# Tuning a minibinder against an HTH hxlR-type domain-containing protein

An arginine projects from a helix of the target, an HTH hxlR-type domain-containing protein, offering both a positive charge and a long side chain to pack against. The structures and outcomes described here come from a structural model: they are plausible predictions, untested by experiment.

Target sequence: MDCQEPCPRYERAMGILGKKWTCIMLRCLMEQPRRFSDISSYVSGLSDRLLSQRLQELEEAGIVERQVYAQRPVVVEYSLTEKGQALRQVVSAIQVWADDWESMDVSPLTAQAATA

Starting 71-residue minibinder: PDFEDYLAEELPEELRELAESNEEFRNYFDYYLVEGYRYLDSLEEETEEIIREAVRKMVSLLREVYDEINQ

Backbone model:
């Protein structure tokens, strides 16, 4: 890897994976297909409009597949393609690093003291 | 204001409440919401009038489903 110049493939990968919500969305999809509202509930702080845009970008990248079930009612599910499933190692590595180095804000031990 | 702002303004409370409590209605809500976003994102220009019309269309479709479910 040439550390002095970015690799175009790596840059394209980061254009997809480097957005704040993308890897969180992928984590949500790793175990099973999900409905739009399920993903929306999992990724707090991401607006539904932006979620729709990110999902469409991942579909165009061949990472996510949108499946429409023709039944009553209509059900639309999102799932990872084979290409998307290959990102499991990347997503898992992020989680391992976060577990080791990021704050445990949901723990009583990491709860901030009341301040001014 | 964006699509979500107009939707909050235009969506009757009974439709919002049904989407929170009824799985069938929530599926339609999700479907029309995403279709609405995809429509707006396909346009080169997103004016206030276009957003309002898209919201009104979504609410109209949801009202039809609401009436069918509650009939």
């Amino acid at each position: 890897m040439d550390c002095q110049e970015p690799c175009p493939r790596y840059e394209r990968a980061m254009g997809i994976l480097g957005k704040k919500w993308t890897c969180i969305m992928l984590r949500c999809l790793m175990e099973q297909p999900r409905r739009f509202s399920d993903i929306s509930s999992y990724v707090s702080g991401l607006s539904d409009r932006l979620l729709s845009q990110r999902l469409q970008e991942l579909e165009e990248a061949g990472i996510v597949e949108r499946q429409v079930y023709a039944q009553r009612p209509v059900v639309v599910e999102y799932s990872l393609t084979e290409k998307g499933q290959a990102l499991r190692q990347v997503v898992s590595a992020i989680q391992v690093w976060a577990d080791d180095w990021e704050s445990m804000d949901v723990s009583p031990l990491t709860a901030q003291a009341a301040t001014a | 204001p964006d699509f979500e702002d107009y939707l909050a303004e235009e969506l009757p409370e009974e439709l919002r409440e049904l989407a929170e409590s009824n799985e069938e209605f929530r599926n339609y809500f999700d479907y029309y919401l995403v279709e609405g976003y995809r429509y707006l994102d396909s346009l080169e220009e997103e004016t206030e009038e276009i957003i309002r019309e898209a919201v009104r269309k979504m609410v109209s479709l949801l009202r039809e489903v609401y009436d069918e479910i509650n009939q």

That arginine is target R49, and the binder meets it and the rest of the site mainly through helix 3. Residues belong to the binder unless marked as the target's. Each round mutates the current lead, initially the starting design.

## Round 1: F3→Q, R26→N, V34→Y, E35→Y

What do two amides and two tyrosines do?

Result: Predicted binding is much weaker, with no reliable placement. In the lead, V34 rests against target F36, while R26 and E35 form salt bridges with target D38 and R66. Lost charges or added bulk could be responsible.

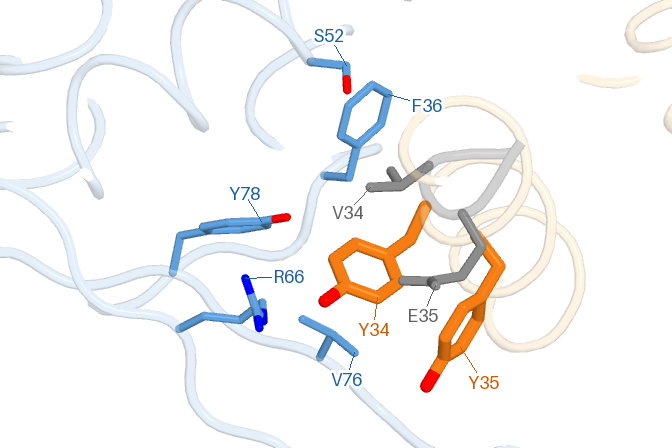
V34→Y and E35→Y, with old side chains gray, new ones orange, and target residues, including F36 and R66, blue. The close-ups each come from a single predicted structure, whose polar contacts are dashed; some don't hold up in repeat predictions, and the text doesn't count them.

## Round 2: V34→W

How does tryptophan fare at position 34?

Result: Predicted affinity falls sharply, and the binding mode becomes uncertain. The space beside target F36 probably fits a compact valine better than a large ring.

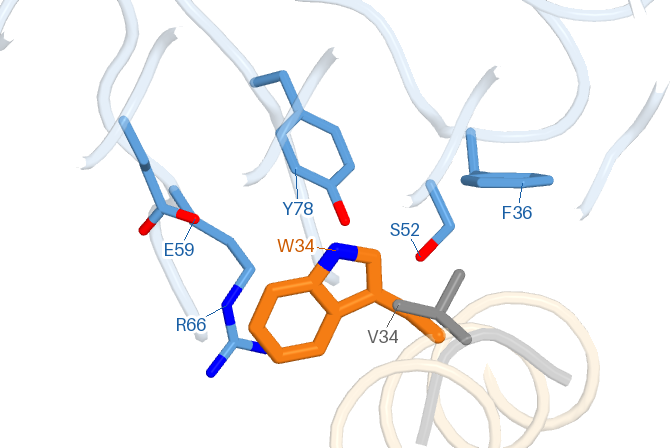
V34→W near target F36, R66 and Y78.

## Round 3: E4→Q, D30→F, Y37→W, E68→R

What follows from replacing three acids and enlarging a ring?

Result: Predicted binding is weaker. W37 keeps the tyrosine's packing against target D48, R49 and S52. However, F30 loses the aspartate's hydrogen bonding to target S37, and R68 puts a like charge beside target R72 in place of a salt bridge. Either may contribute.

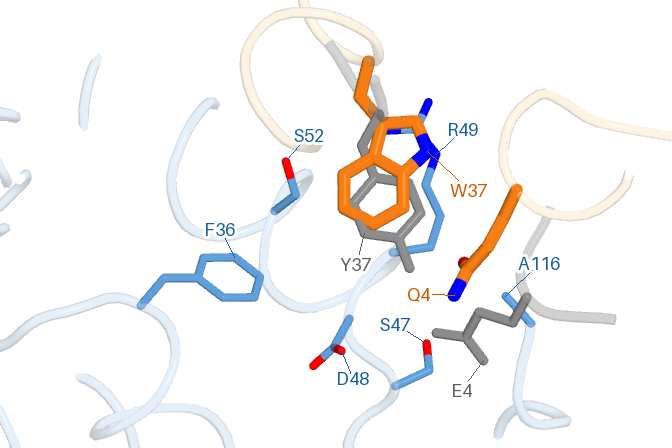
Y37→W and E4→Q with target D48, R49 and S52.

## Round 4: E4→N, N27→W, V34→Q, Y37→N

What if helix 3 gains one ring and loses another?

Result: The set is predicted to diminish binding greatly, leaving no dependable pose. It replaces N27, which hydrogen-bonds to target R35, and makes the packing residues V34 and Y37 amides, plausibly sacrificing nonpolar contact.

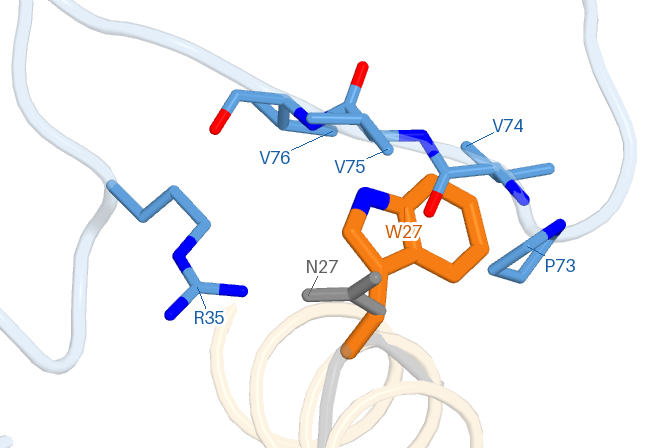
N27→W near target R35, P73 and V74.

## Round 5: E23→D, L40→N

How do a shorter acid and a small amide perform?

Result: Predicted affinity drops steeply, and the model cannot settle on a complex. Aspartate may fall short of target R35, the salt-bridge partner of E23, while asparagine may poorly replace leucine against target R49.

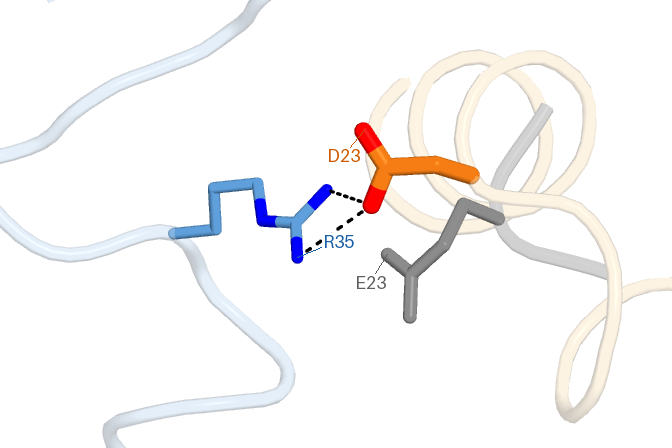
E23→D beside target R35.

## Round 6: L40→Q, D41→R

What happens when a polar substitution accompanies a charge reversal?

Result: Predicted binding is far weaker, with no trustworthy pose. D41 pairs with target R49 and hydrogen-bonds to target Q53. Arginine would probably repel target R49, though losing the packing of L40 may also matter.

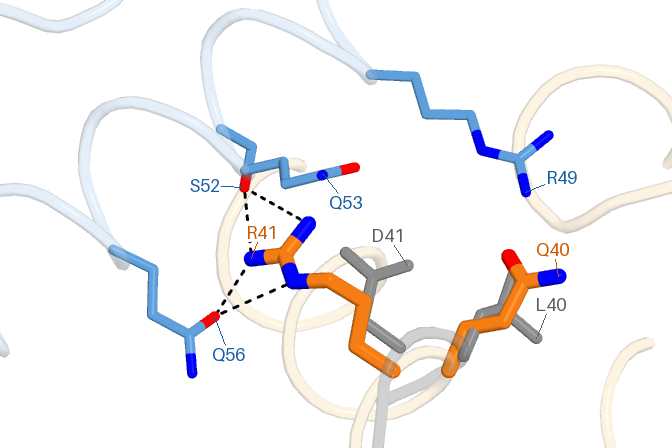
D41→R and L40→Q with target R49, Q53 and Q56.

## Round 7: L33→R, I50→T

What comes of exchanging two hydrophobic residues for polar ones?

Result: Predicted affinity rises, and both mutations enter the current lead. Where leucine only lay against target D48, R33 forms a salt bridge, although D30 loses some contacts. The charge pair is the likelier cause, since position 50 has no stable target contact, but neither mutation is tested alone.

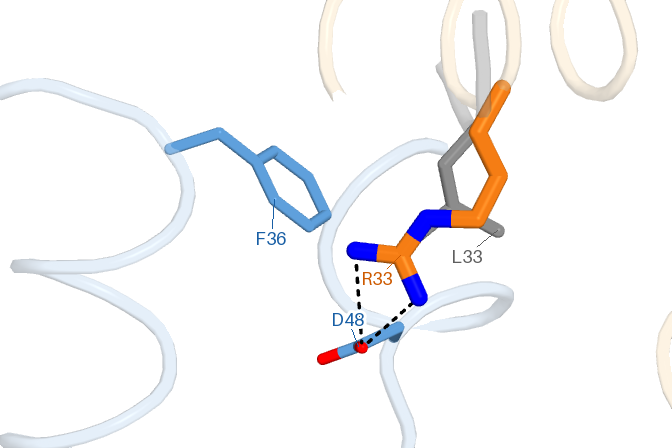
L33→R with target F36 and D48.

## Round 8: E46→Q

Does it matter whether this loop residue is an acid or an amide?

Result: Predicted binding is much weaker with the amide. The salt bridge to target R49 becomes a hydrogen bond. Because the two side chains are similar in size, the negative charge appears to be what counts.

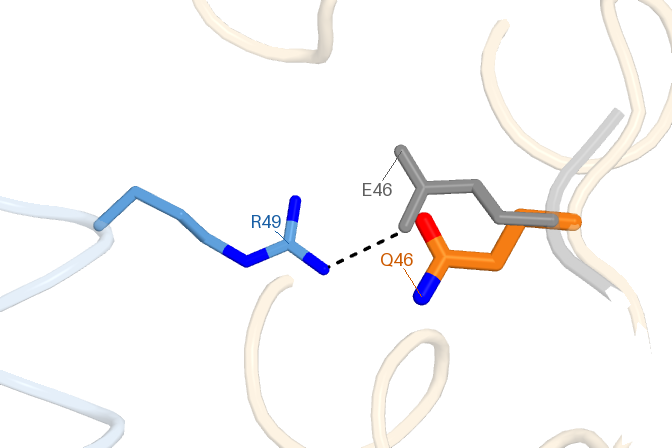
E46→Q beside target R49.

## Round 9: E24→Q, E46→W

How does the design respond when two glutamates become neutral?

Result: Predicted affinity falls a long way, and the binder's position is unresolved. Neither replacement can keep the salt bridges, from E24 to target R72 and from E46 to target R49. Round 8 suggests that the second loss could suffice.

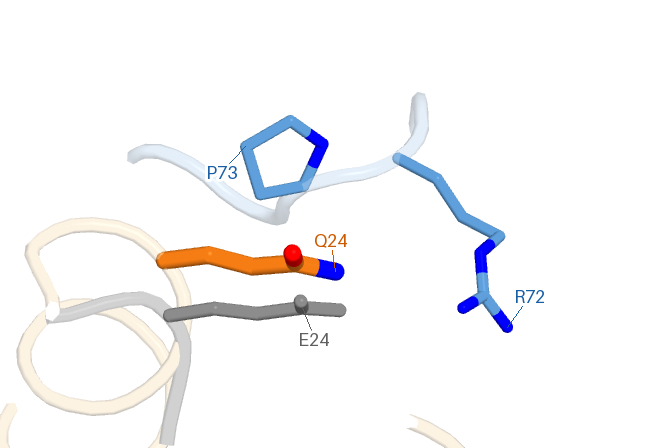
E24→Q near target R72 and P73.

## Round 10: Y37→R

What does arginine do in place of this tyrosine?

Result: It is predicted to diminish binding severely. The ring's packing against target D48, R49 and S52 gives way to hydrogen bonds with target S52 and Q56. The binder shifts, separating R33 from target D48 and V34 from target F36. New contacts elsewhere apparently fail to compensate.

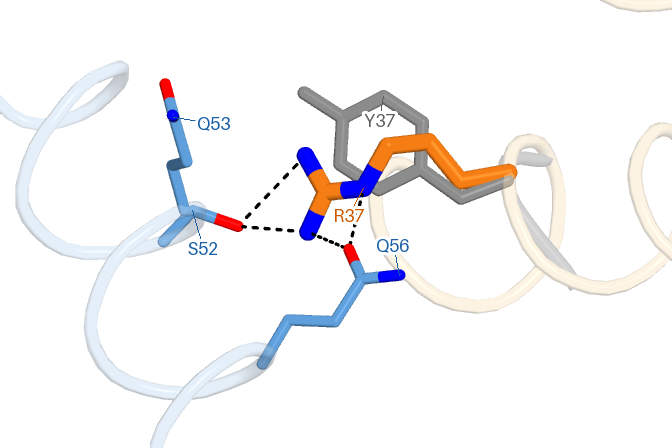
Y37→R with target S52, Q53 and Q56.

## Round 11: A8→M, A19→V, R33→L, V55→A

What if leucine returns alongside three mutations away from the interface?

Result: Predicted binding is far weaker, and no clear pose emerges. R33→L removes the charge that pairs with target D48. Yet the starting design docks with leucine there, so the other mutations may disturb the binder's own packing.

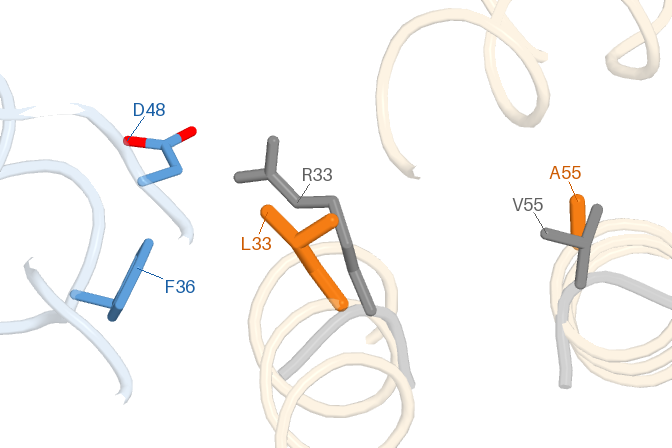
R33→L and V55→A, with target F36 and D48.

## Round 12: E24→K, Y28→R, R33→P, I69→V

How do two basic residues, a proline and a valine fare together?

Result: Predicted affinity plunges, without a credible placement. E24 pairs with target R72 and Y28 lies against target P73 and V74, so positive replacements probably suit that loop poorly. Proline may also distort helix 3.

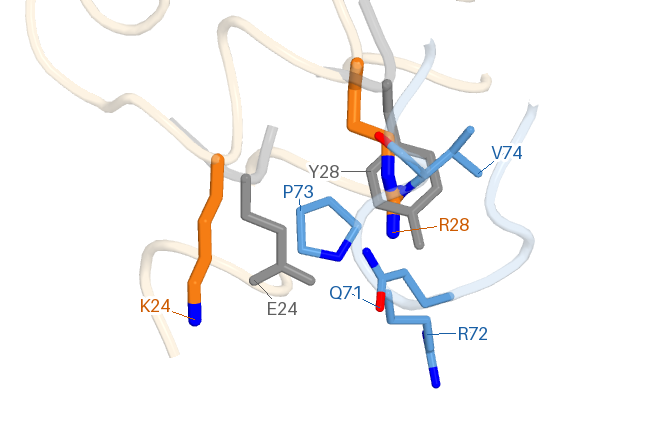
Y28→R and E24→K near target R72, P73 and V74.

## Round 13: G36→A

What does one added methyl group do within helix 3?

Result: It is predicted to boost binding, and A36 is carried forward. Neither residue steadily touches the target, so direct contact offers no explanation; alanine may stabilize the helix. Elsewhere, N27 meets target P73 and Y28 hydrogen-bonds to the backbone of target Q71, while E23 loses its bridge to target R35.

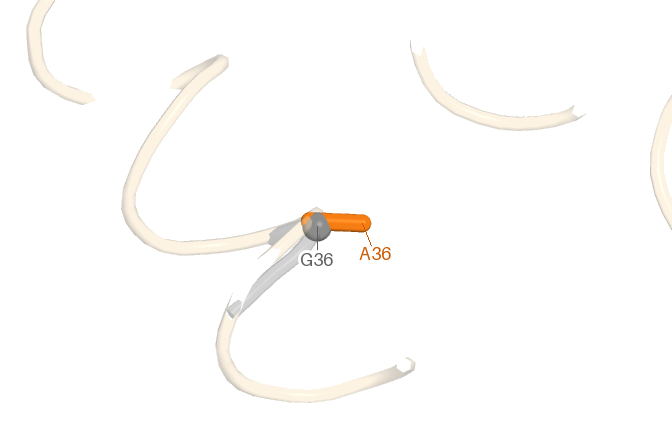
G36→A, with no target residue close enough to draw.

## Round 14: R38→V, L40→A

What is the effect of trimming two interface side chains?

Result: Predicted binding weakens greatly, and the docking is uncertain. Valine cannot reproduce the salt bridge from R38 to target E59, and alanine offers target R49 less surface than leucine. Both losses may count.

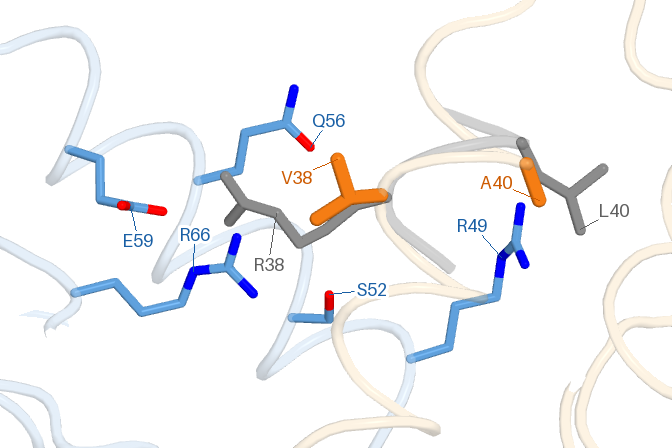
R38→V and L40→A with target R49, E59 and R66.

## Round 15: R38→N

R38 lies near both target E59 and target R66, so how does a neutral residue compare?

Result: Predicted affinity falls sharply. N38 only grazes target S52 and Q56. The lost bridge to target E59 and packing against target R66 seem to outweigh any relief from repulsion between the arginines.

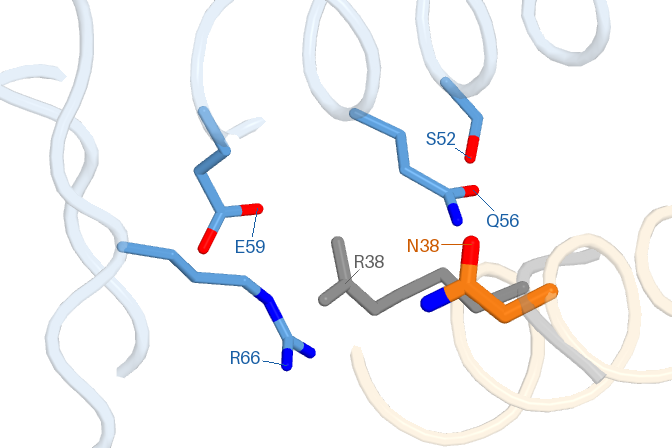
R38→N among target S52, Q56, E59 and R66.

## Round 16: E10→L, L18→F, N27→E, F29→Y

What does an acid at the interface do, together with three mutations outside it?

Result: Predicted binding is stronger, and all four join the current lead. E27 keeps the contact with target P73 and adds a salt bridge to target R35, while R33 gains packing against target D48. The bridge is a plausible cause, though the other three mutations, which lack steady target contacts, could act through the fold.

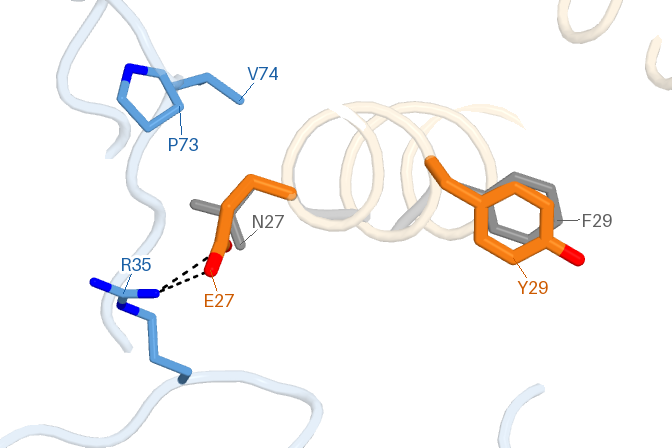
N27→E and F29→Y with target R35, P73 and V74.

## Round 17: D30→N, R33→G

How do an amide and a glycine affect helix 3's interface?

Result: Predicted affinity falls, so the lead stands. D30 has no steady target contact by now, and N30 merely brushes target S37. G33 gives up both packing and charge pairing with target D48 and may loosen the helix, making it the likelier cause.

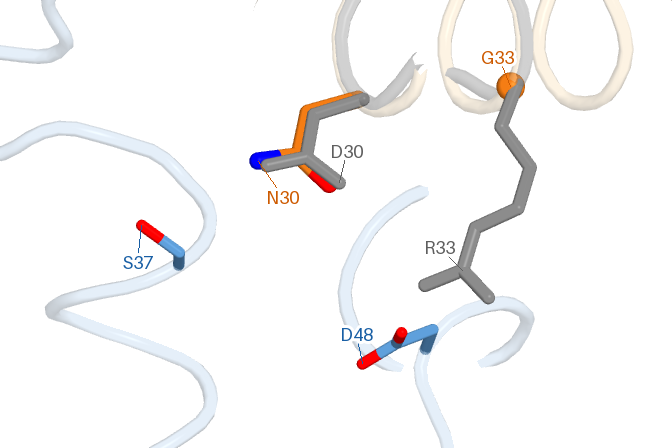
R33→G and D30→N near target S37 and D48.

## The final design

The best design is the lead from round 16, carrying E10→L, L18→F, N27→E, F29→Y, L33→R, G36→A and I50→T. Its predicted binding is far stronger than the starting design's, and its interface is modelled with confidence.

Final sequence: PDFEDYLAELLPEELREFAESNEEFREYYDYYRVEAYRYLDSLEEETEETIREAVRKMVSLLREVYDEINQ

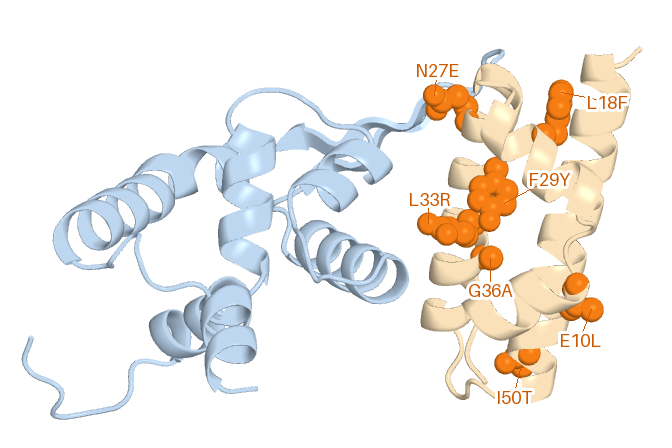
The final complex, with the target pale blue, the binder pale orange, and side chains that differ from the start as orange spheres.

## What this target wants

The predictions favor a helix that matches the target's charges. Target R49 takes two acids, D41 and E46, with Y37 and L40 packed against it. Acids at 24, 27 and 35 meet target R72, R35 and R66, while arginines at 33 and 38 meet target D48 and E59. Among these pairings, single mutations support E46 and R38 most directly.

Between the charges, the favored design has compact V34 against target F36, an aromatic ring at 37, Y28 over target P73 and V74, and Y31 over target V68, V74 and V76. Alanine is preferred to glycine at 36, probably for helix stability.

The predictions argue against a bulky ring at 34, arginine at 37, a short neutral residue at 38 and loss of the charge at 46. Less certainly, because the mutations come in groups, they also disfavor positive charges facing target R49 or R72, and proline or glycine at 33.